# Antibody substitutions against an Actinomycetes DUF5655 domain-containing protein

The surface covered by this antibody Fv centered on the end of a helix and the proline-containing loop after it, with nearby helices and a few charged side chains around the rim. The target was a DUF5655 domain-containing protein from Actinomycetes, possibly just one domain of it. All structures and binding effects here were predicted by a model, and none was measured experimentally.

Target sequence: MSESADDAIAAFFAGKPHSLEIFTVLRELIAANGPAELSVASQIGFGRARKFAWVSLYNISGRNPEGTVQIMLAIDREIAGPPVYRVNQVGRARWNHLVVVHSLAEAHDPELADLIAAAYRFGAK

Starting Fv: VH: QVQLVQSGAEVKKPGSSVKVSCKASGGTLTNYLISWVRQAPGQGLEYLGWILIRTGIAKYNEKFKGRVTITADKSTSTAYMELSSLRSEDTAVYYCARSDYSGTKGFSYLEYWGQGTMVTVSS VL: DVVMTQSPLSLPVTLGQPASISCRSSQSLLASDGNTYLYWFQQRPGQSPRRLIYKNGNRDSGVPDRFSGSGSGTDFTLKISRVEAEDVGVYYCMQSIDFPFTFGQGTKLEIK

This is the structural model for those sequences.
């Protein structure tokens, strides 16, 4: 990771140490699938041939206190149920799956790791 | 300096299970994954899956789905691979391999290898 | 799964002569970060595999400089500039761009 990317991540999580801990796990889970390009803007995006994951700190309804992280996962099919908070079809072969991660225990959920893997495959094409 | 030491050879009956251990020592990094790779006699290398030591999250090649379980004990730096419902075609040398994580460079896949564990499945 | 295809599968070679092993992947191994996720391993008789080359052209520490990796996209080559007796063994390519990671069938290098 270049120094500028590390600086951008630090700035993104400034004052939010618990959210940063969660993000660190998610980043490692994504990396375990293989290479992905990371970009930092209003969200932290992960891409291959196309982007497949977006990490954000948005407050959906005032119920996302410090120490939570949202991850949106693009997958070529609808996967309903926990840990998915919301799923929306946004293209013919694309469903965006929103997962809200409230703790390290939730970040370690094997079902979340499976969703990340599905999104990583989506990113290939 | 990184060393991976595996448990000893095993002879098993069809239908039973085997559990192979892989103890990692050396090195200064604590975030790495352990992969399991097997090689049947006279044949090539086949990837079974990995485990992230920090989180305990494992991922499996779907070819082995339902028969392979990979676990780890972070306190002893030891990974385990259990293969159930053994068949004669599971006769192979089972290797563990270590991939260290750097956020900058990601994983350095399969950089360090254990000595291998021969598992023989025969009636 | 990404299919990795090696040729030749058997490679008899005269000591001191060059050797070349080809590996082809069923899809590009070039990632958006500019790296190519192709690896070469050597397995000497009776030994564990040893990584020689990572990310296409990078030699691991302790690997003699007579070994080099090259190629791009889907077509890769491991070269040994002057084969020595200790180079006898089986060579495997591997990809890490998509799970499960997959190996070529192996190329057995023998001295004529």
């Amino acid at each position: 990771m270049s120094e500028s990317a590390d600086d951008a991540i630090a700035a993104f999580f400034a004052g939010k140490p618990h959210s940063l801990e969660i993000f660190t796990v998610l980043r490692e889970l994504i990396a375990a699938n293989g290479p992905a390009e990371l970009s930092v803007a209003s969200q932290i995006g992960f891409g291959r041939a196309r982007k497949f994951a977006w990490v954000s700190l948005y407050n959906i309804s005032g119920r996302n206190p410090e120490g939570t992280v949202q991850i949106m996962l693009a997958i070529d099919r609808e996967i309903a149920g926990p840990p998915v908070y919301r799923v929306n079809q946004v293209g013919r072969a694309r469903w965006n799956h929103l997962v809200v991660v409230h703790s390290l225990a939730e970040a370690h959920d094997p079902e979340l790791a499976d969703l990340i893997a599905a999104a990583y495959r989506f990113g290939a094409k | 300096q990184v060393q991976l030491v595996q448990s000893g050879a095993e002879v098993k009956k069809p239908g039973s299970s085997v559990k192979v251990s892989c103890k990692a020592s050396g090195g200064t990094l604590t975030n790495y994954l352990i992969s399991w790779v097997r090689q049947a006699p006279g044949q090539g290398l086949e990837y079974l899956g990995w485990i992230l030591i920090r989180t305990g999250i494992a991922k499996y090649n779907e070819k082995f789905k339902g028969r392979v379980t990979i676990t780890a004990d972070k306190s002893t730096s030891t990974a385990y691979m259990e293969l159930s419902s053994l068949r004669s075609e599971d006769t192979a040398v089972y290797y563990c391999a270590r991939s260290d994580y750097s956020g900058t460079k990601g994983f350095s896949y399969l950089e360090y290898w254990g000595q291998g564990t021969m598992v023989t499945v025969s009636s | 799964d990404v299919v990795m295809t090696q040729s030749p599968l058997s490679l008899p070679v005269t000591l001191g002569q060059p050797a070349s092993i080809s590996c082809r992947s069923s899809q590009s191994l070039l990632a958006s970060d500019g790296n190519t996720y192709l690896y070469w391993f050597q397995q000497r008789p009776g030994q564990s595999p040893r990584r020689l080359i990572y990310k296409n052209g990078n030699r691991d520490s302790g690997v003699p400089d007579r070994f080099s990796g090259s190629g791009s996209g889907t077509d890769f080559t491991l070269k040994i500039s002057r084969v020595e007796a200790e180079d006898v063994g089986v060579y495997y390519c591997m990809q890490s761009i998509d799970f499960p990671f997959t190996f070529g069938q192996g190329t057995k290098l023998e001295i004529k």

Numbering runs sequentially along each chain and follows no antibody scheme. In the starting model, the heavy chain covered target E28 to A32 and reached across to target H108, while the light chain surrounded target P35. Each mutant was made from the current lead, initially the starting Fv, and compared with it.

## CDR-L3 and CDR-H3 along the helix and loop

Light-chain S96D was expected to hurt binding. The CDR-L3 serine only grazed target G34 and P35, and the aspartate did the same, so the contacts did not explain the loss. One possible cost was placing a charge near the interface without a partner.

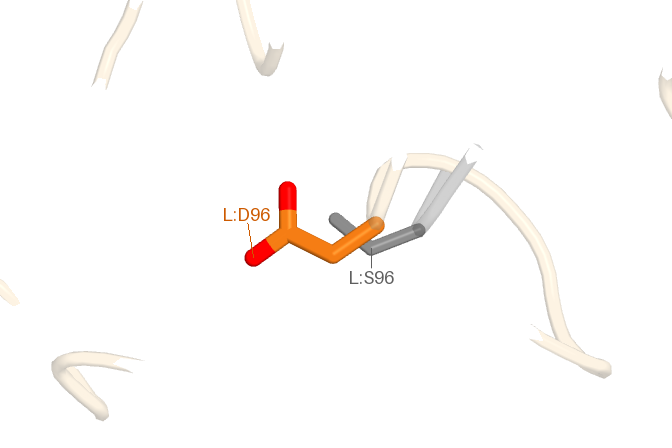
Light-chain S96D, with no target residue near enough to draw; close-ups show the old side chain in gray, the new one in orange and target residues in blue. Dashes in these pictures mark polar contacts in a single prediction; the text follows the consensus of the predictions, so the two can differ.

Heavy-chain Y101Q was far inferior by the score. The CDR-H3 tyrosine had rested against target E28 and A31, whereas the glutamine mutant could not be placed reliably on the target. Glutamine can still form hydrogen bonds, but it lacks the broad ring that probably suited this helix face.

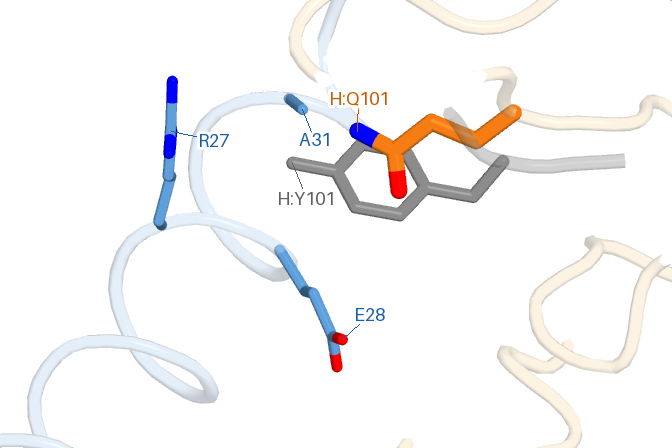
Heavy-chain Y101Q beside target R27, E28 and A31.

Light-chain D98W was expected to hurt badly. The aspartate had sat at the fringe of target R48 and Y120, and with tryptophan the modelled complex became uncertain. Losing a negative charge near the arginine, adding a bulky ring, or both could have been responsible.

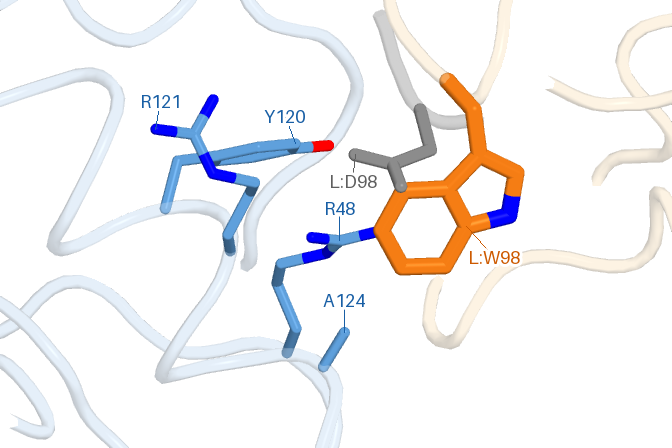
Light-chain D98W with target R48, Y120, R121 and A124.

## CDR-L1 and the heavy-chain helix contacts

With light-chain A31D, the score was far inferior. The CDR-L1 alanine had touched target P35, and the mutant gave no dependable binding geometry. A proline ring offers a carboxylate neither a positive charge nor a hydrogen-bond donor, which likely made aspartate a poor neighbor.

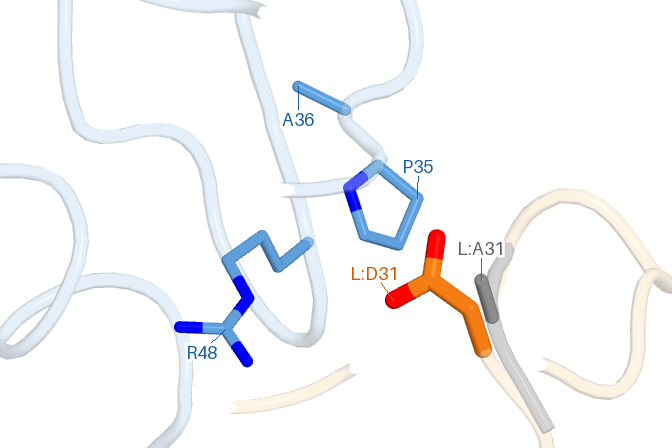
Light-chain A31D near target P35, A36 and R48.

Heavy-chain I57T was expected to hurt binding severely. This CDR-H2 isoleucine had lain across target L29, H108 and A113, a largely nonpolar patch where helices met. The threonine mutant had no trustworthy placement, perhaps because a shorter, more polar side chain covered that patch poorly.

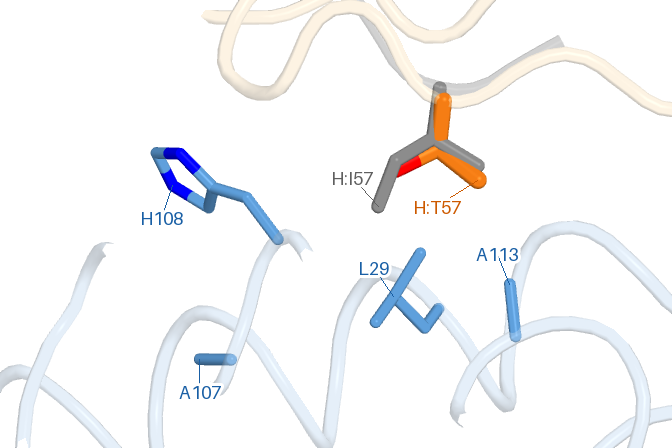
Heavy-chain I57T among target L29, A107, H108 and A113.

Heavy-chain Y109V came out far inferior by the score. The CDR-H3 tyrosine had hydrogen-bonded to the backbone of target A31, and valine left the docking unresolved. A short, branched side chain probably could not reach the end of the helix.

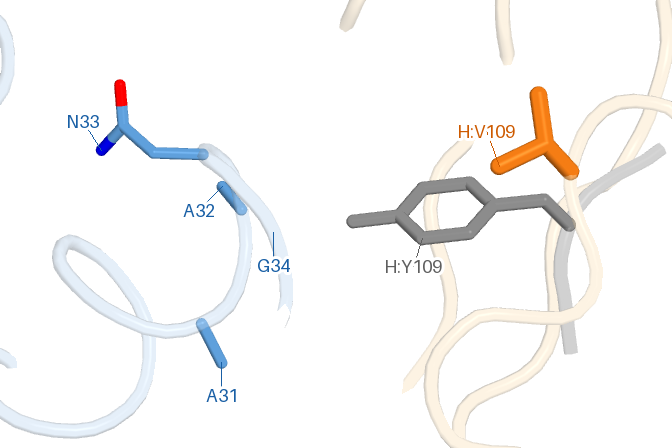
Heavy-chain Y109V next to target A31, A32, N33 and G34.

Light-chain Y37E was expected to hurt a great deal. The tyrosine had leaned on target P35, and no reliable complex emerged with glutamate. Aromatic rings pair well with proline, so the substitution plausibly traded a favorable contact for a poorly accommodated charge.

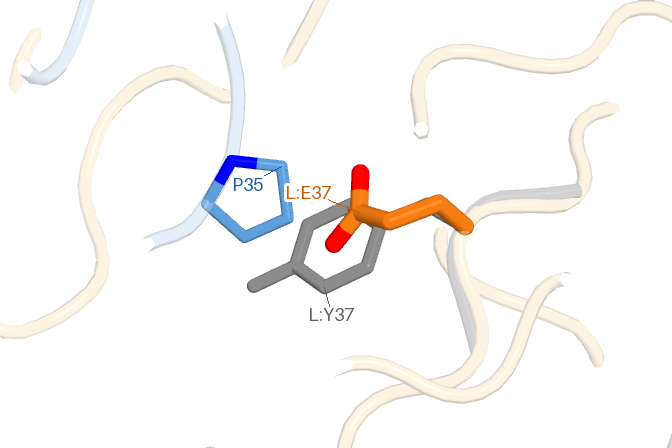
Light-chain Y37E facing target P35.

## CDR-H2 and CDR-H3 across the target helices

The heavy-chain T55N mutant was far inferior by the score. Threonine had contacted target H108, but the asparagine model was too uncertain to read contacts from. Threonine's methyl group and branched shape may have mattered for the fit against histidine or for the shape of CDR-H2.

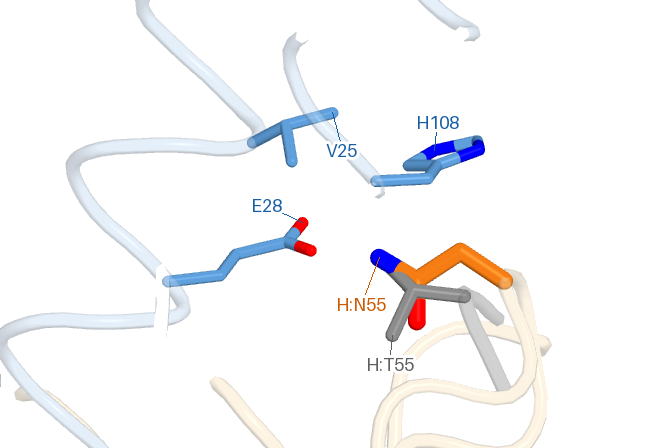
Heavy-chain T55N with target V25, E28 and H108.

Heavy-chain G103Q was expected to hurt substantially. Glycine had only brushed target R27, yet the mutant lacked a convincing bound arrangement. So slight a contact did not explain the result, although CDR-H3 may have needed glycine's backbone freedom or small size.

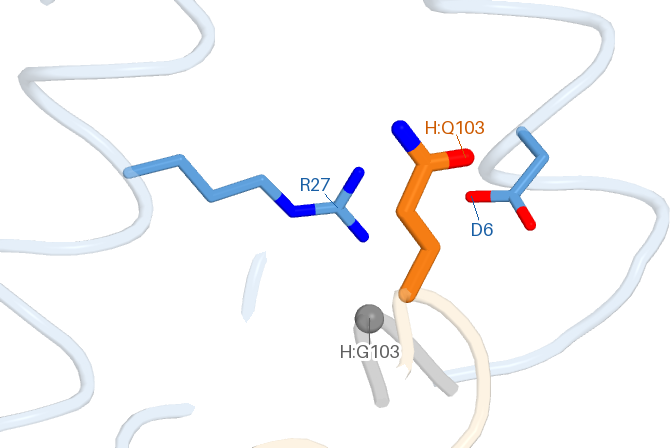
Heavy-chain G103Q near target D6 and R27.

Heavy-chain T104E was about level with the current lead by the score. Threonine had skimmed target S2 and D6, while glutamate made fuller contact with target S2 and A5 but brought its negative charge close to target D6. The extra packing and the repulsion may have cancelled, and the substitution was not kept.

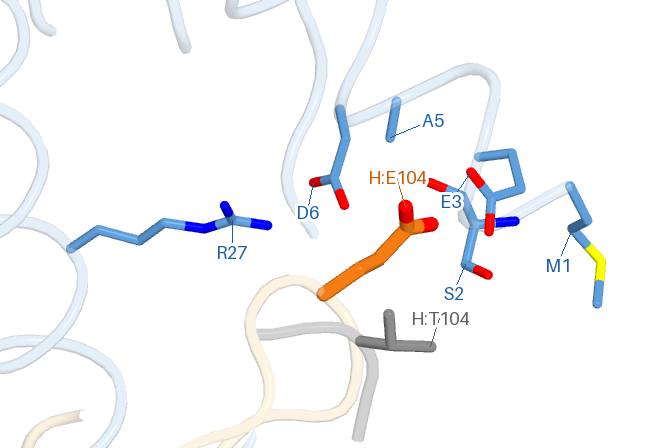
Heavy-chain T104E with target residues including S2, A5, D6 and R27.

Heavy-chain Y101K was far inferior by the score. In place of the tyrosine's contacts with target E28 and A31, there was no credible docked structure. Lysine might have seemed a match for the glutamate, but together with the glutamine mutant it suggested that ring packing mattered more here than polarity or charge.

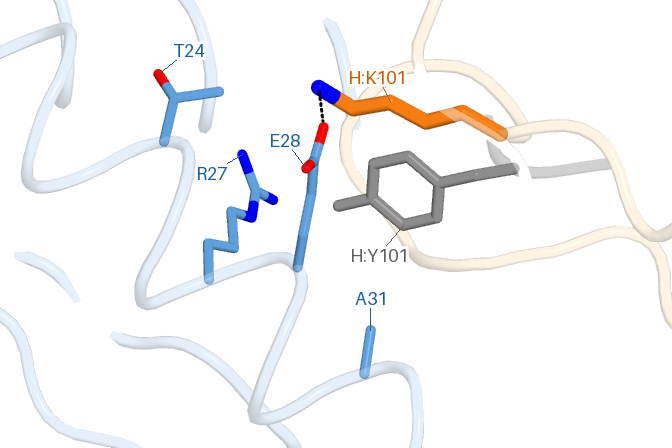
Heavy-chain Y101K beside target T24, R27, E28 and A31.

Heavy-chain Y109W was expected to help greatly. Tyrosine's hydrogen bond to the backbone of target A31 gave way to tryptophan packing against target A32. Since valine had fared so poorly, the position seemed to favor a large aromatic that could cover the small alanine, with that hydrogen bond being dispensable. This mutant replaced the starting Fv as the current lead.

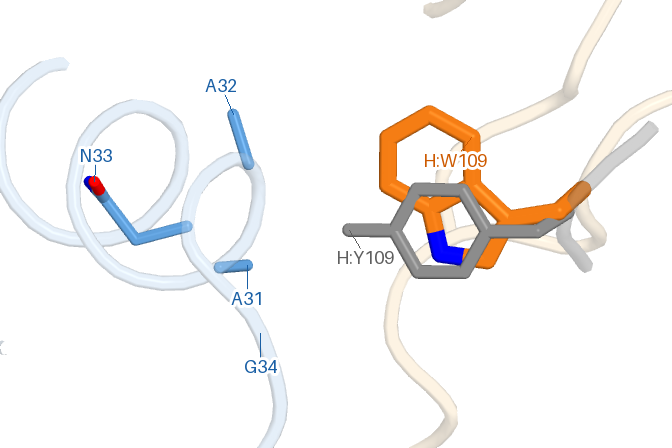
Heavy-chain Y109W next to target A31, A32, N33 and G34.

## The light-chain loops and CDR-H1

Light-chain A31F was superior to the current lead by the score. Alanine had reached only target P35, whereas phenylalanine spread over target P35, A36, E37 and R48. Set against the aspartate mutant, this suggested a preference for nonpolar surface, with room for a ring.

Other contacts shifted too. Light-chain D98 gained a salt bridge to target R48, and two hydrogen bonds seen in the starting model returned: heavy-chain W50 to the backbone of target A32, and light-chain S32 to target E37. Packing was lost between heavy-chain R54 and target E28, and between light-chain S32 and target R48. The predicted benefit may therefore have extended beyond the ring itself. The substitution was carried forward with heavy-chain Y109W.

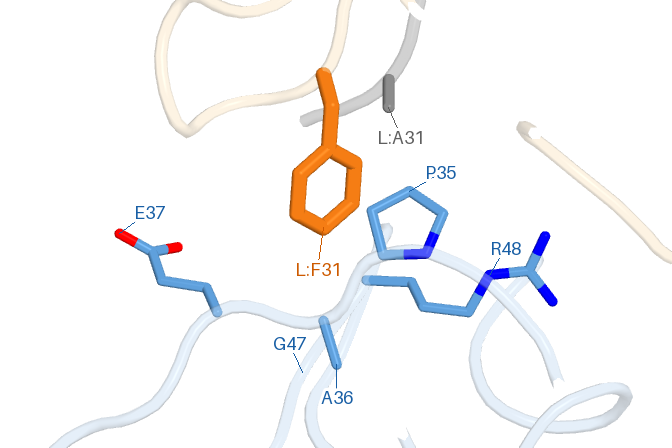
Light-chain A31F with target P35, A36, E37, G47 and R48.

Heavy-chain N31R was expected to help binding. The CDR-H1 asparagine had hardly reached target E28, but arginine lay along target T24 and E28 and formed a salt bridge with the glutamate. Its length and positive charge probably both contributed. Heavy-chain T104 also picked up a hydrogen bond to target D6, and this mutant became the current lead.

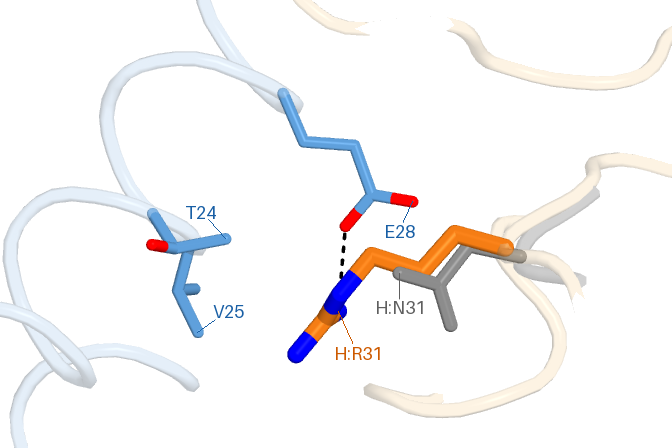
Heavy-chain N31R beside target T24, V25 and E28.

Light-chain I97W left the score essentially unchanged. Isoleucine had sat against target P35, while tryptophan made only glancing contact with target G34, P35, R48 and Y120. The added bulk apparently bought no closer fit, so isoleucine stayed.

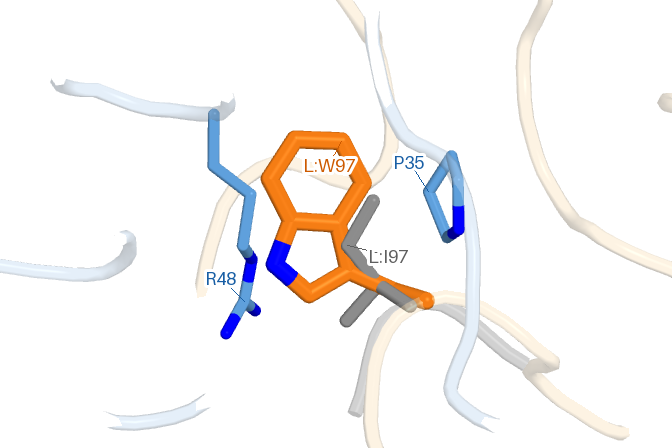
Light-chain I97W near target P35 and R48.

## The interface as a whole

The best design combined heavy-chain N31R and Y109W with light-chain A31F. It was far superior to the starting Fv by the score, and its interface was predicted with confidence.

Final Fv: VH: QVQLVQSGAEVKKPGSSVKVSCKASGGTLTRYLISWVRQAPGQGLEYLGWILIRTGIAKYNEKFKGRVTITADKSTSTAYMELSSLRSEDTAVYYCARSDYSGTKGFSWLEYWGQGTMVTVSS VL: DVVMTQSPLSLPVTLGQPASISCRSSQSLLFSDGNTYLYWFQQRPGQSPRRLIYKNGNRDSGVPDRFSGSGSGTDFTLKISRVEAEDVGVYYCMQSIDFPFTFGQGTKLEIK

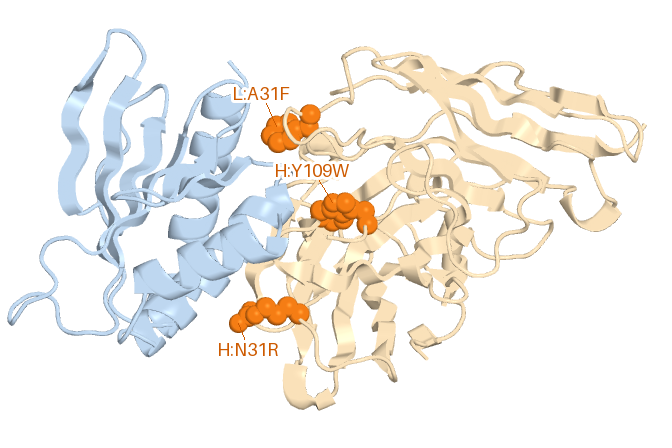
The whole final complex, with the target in pale blue, the binder in pale orange and side chains that differ from the start as orange spheres.

Along target E28 to A32, the predictions favored aromatic cover: tyrosine at heavy-chain 101 and tryptophan at heavy-chain 109. Heavy-chain W50, L52 and F107 shared that surface but were never varied. Toward target H108, the preferred residues were the branched heavy-chain I57 and T55. Around target P35, the models favored phenylalanine at light-chain 31 and tyrosine at light-chain 37, with isoleucine sufficient at light-chain 97.

Charge was favored where it had a partner and displaced no ring, as with heavy-chain R31 against target E28 and light-chain D98 against target R48. The predictions argued against acidic side chains beside target P35, against replacing the tested aromatic or branched contacts with smaller or more polar residues, and against extra bulk at heavy-chain G103 or light-chain D98.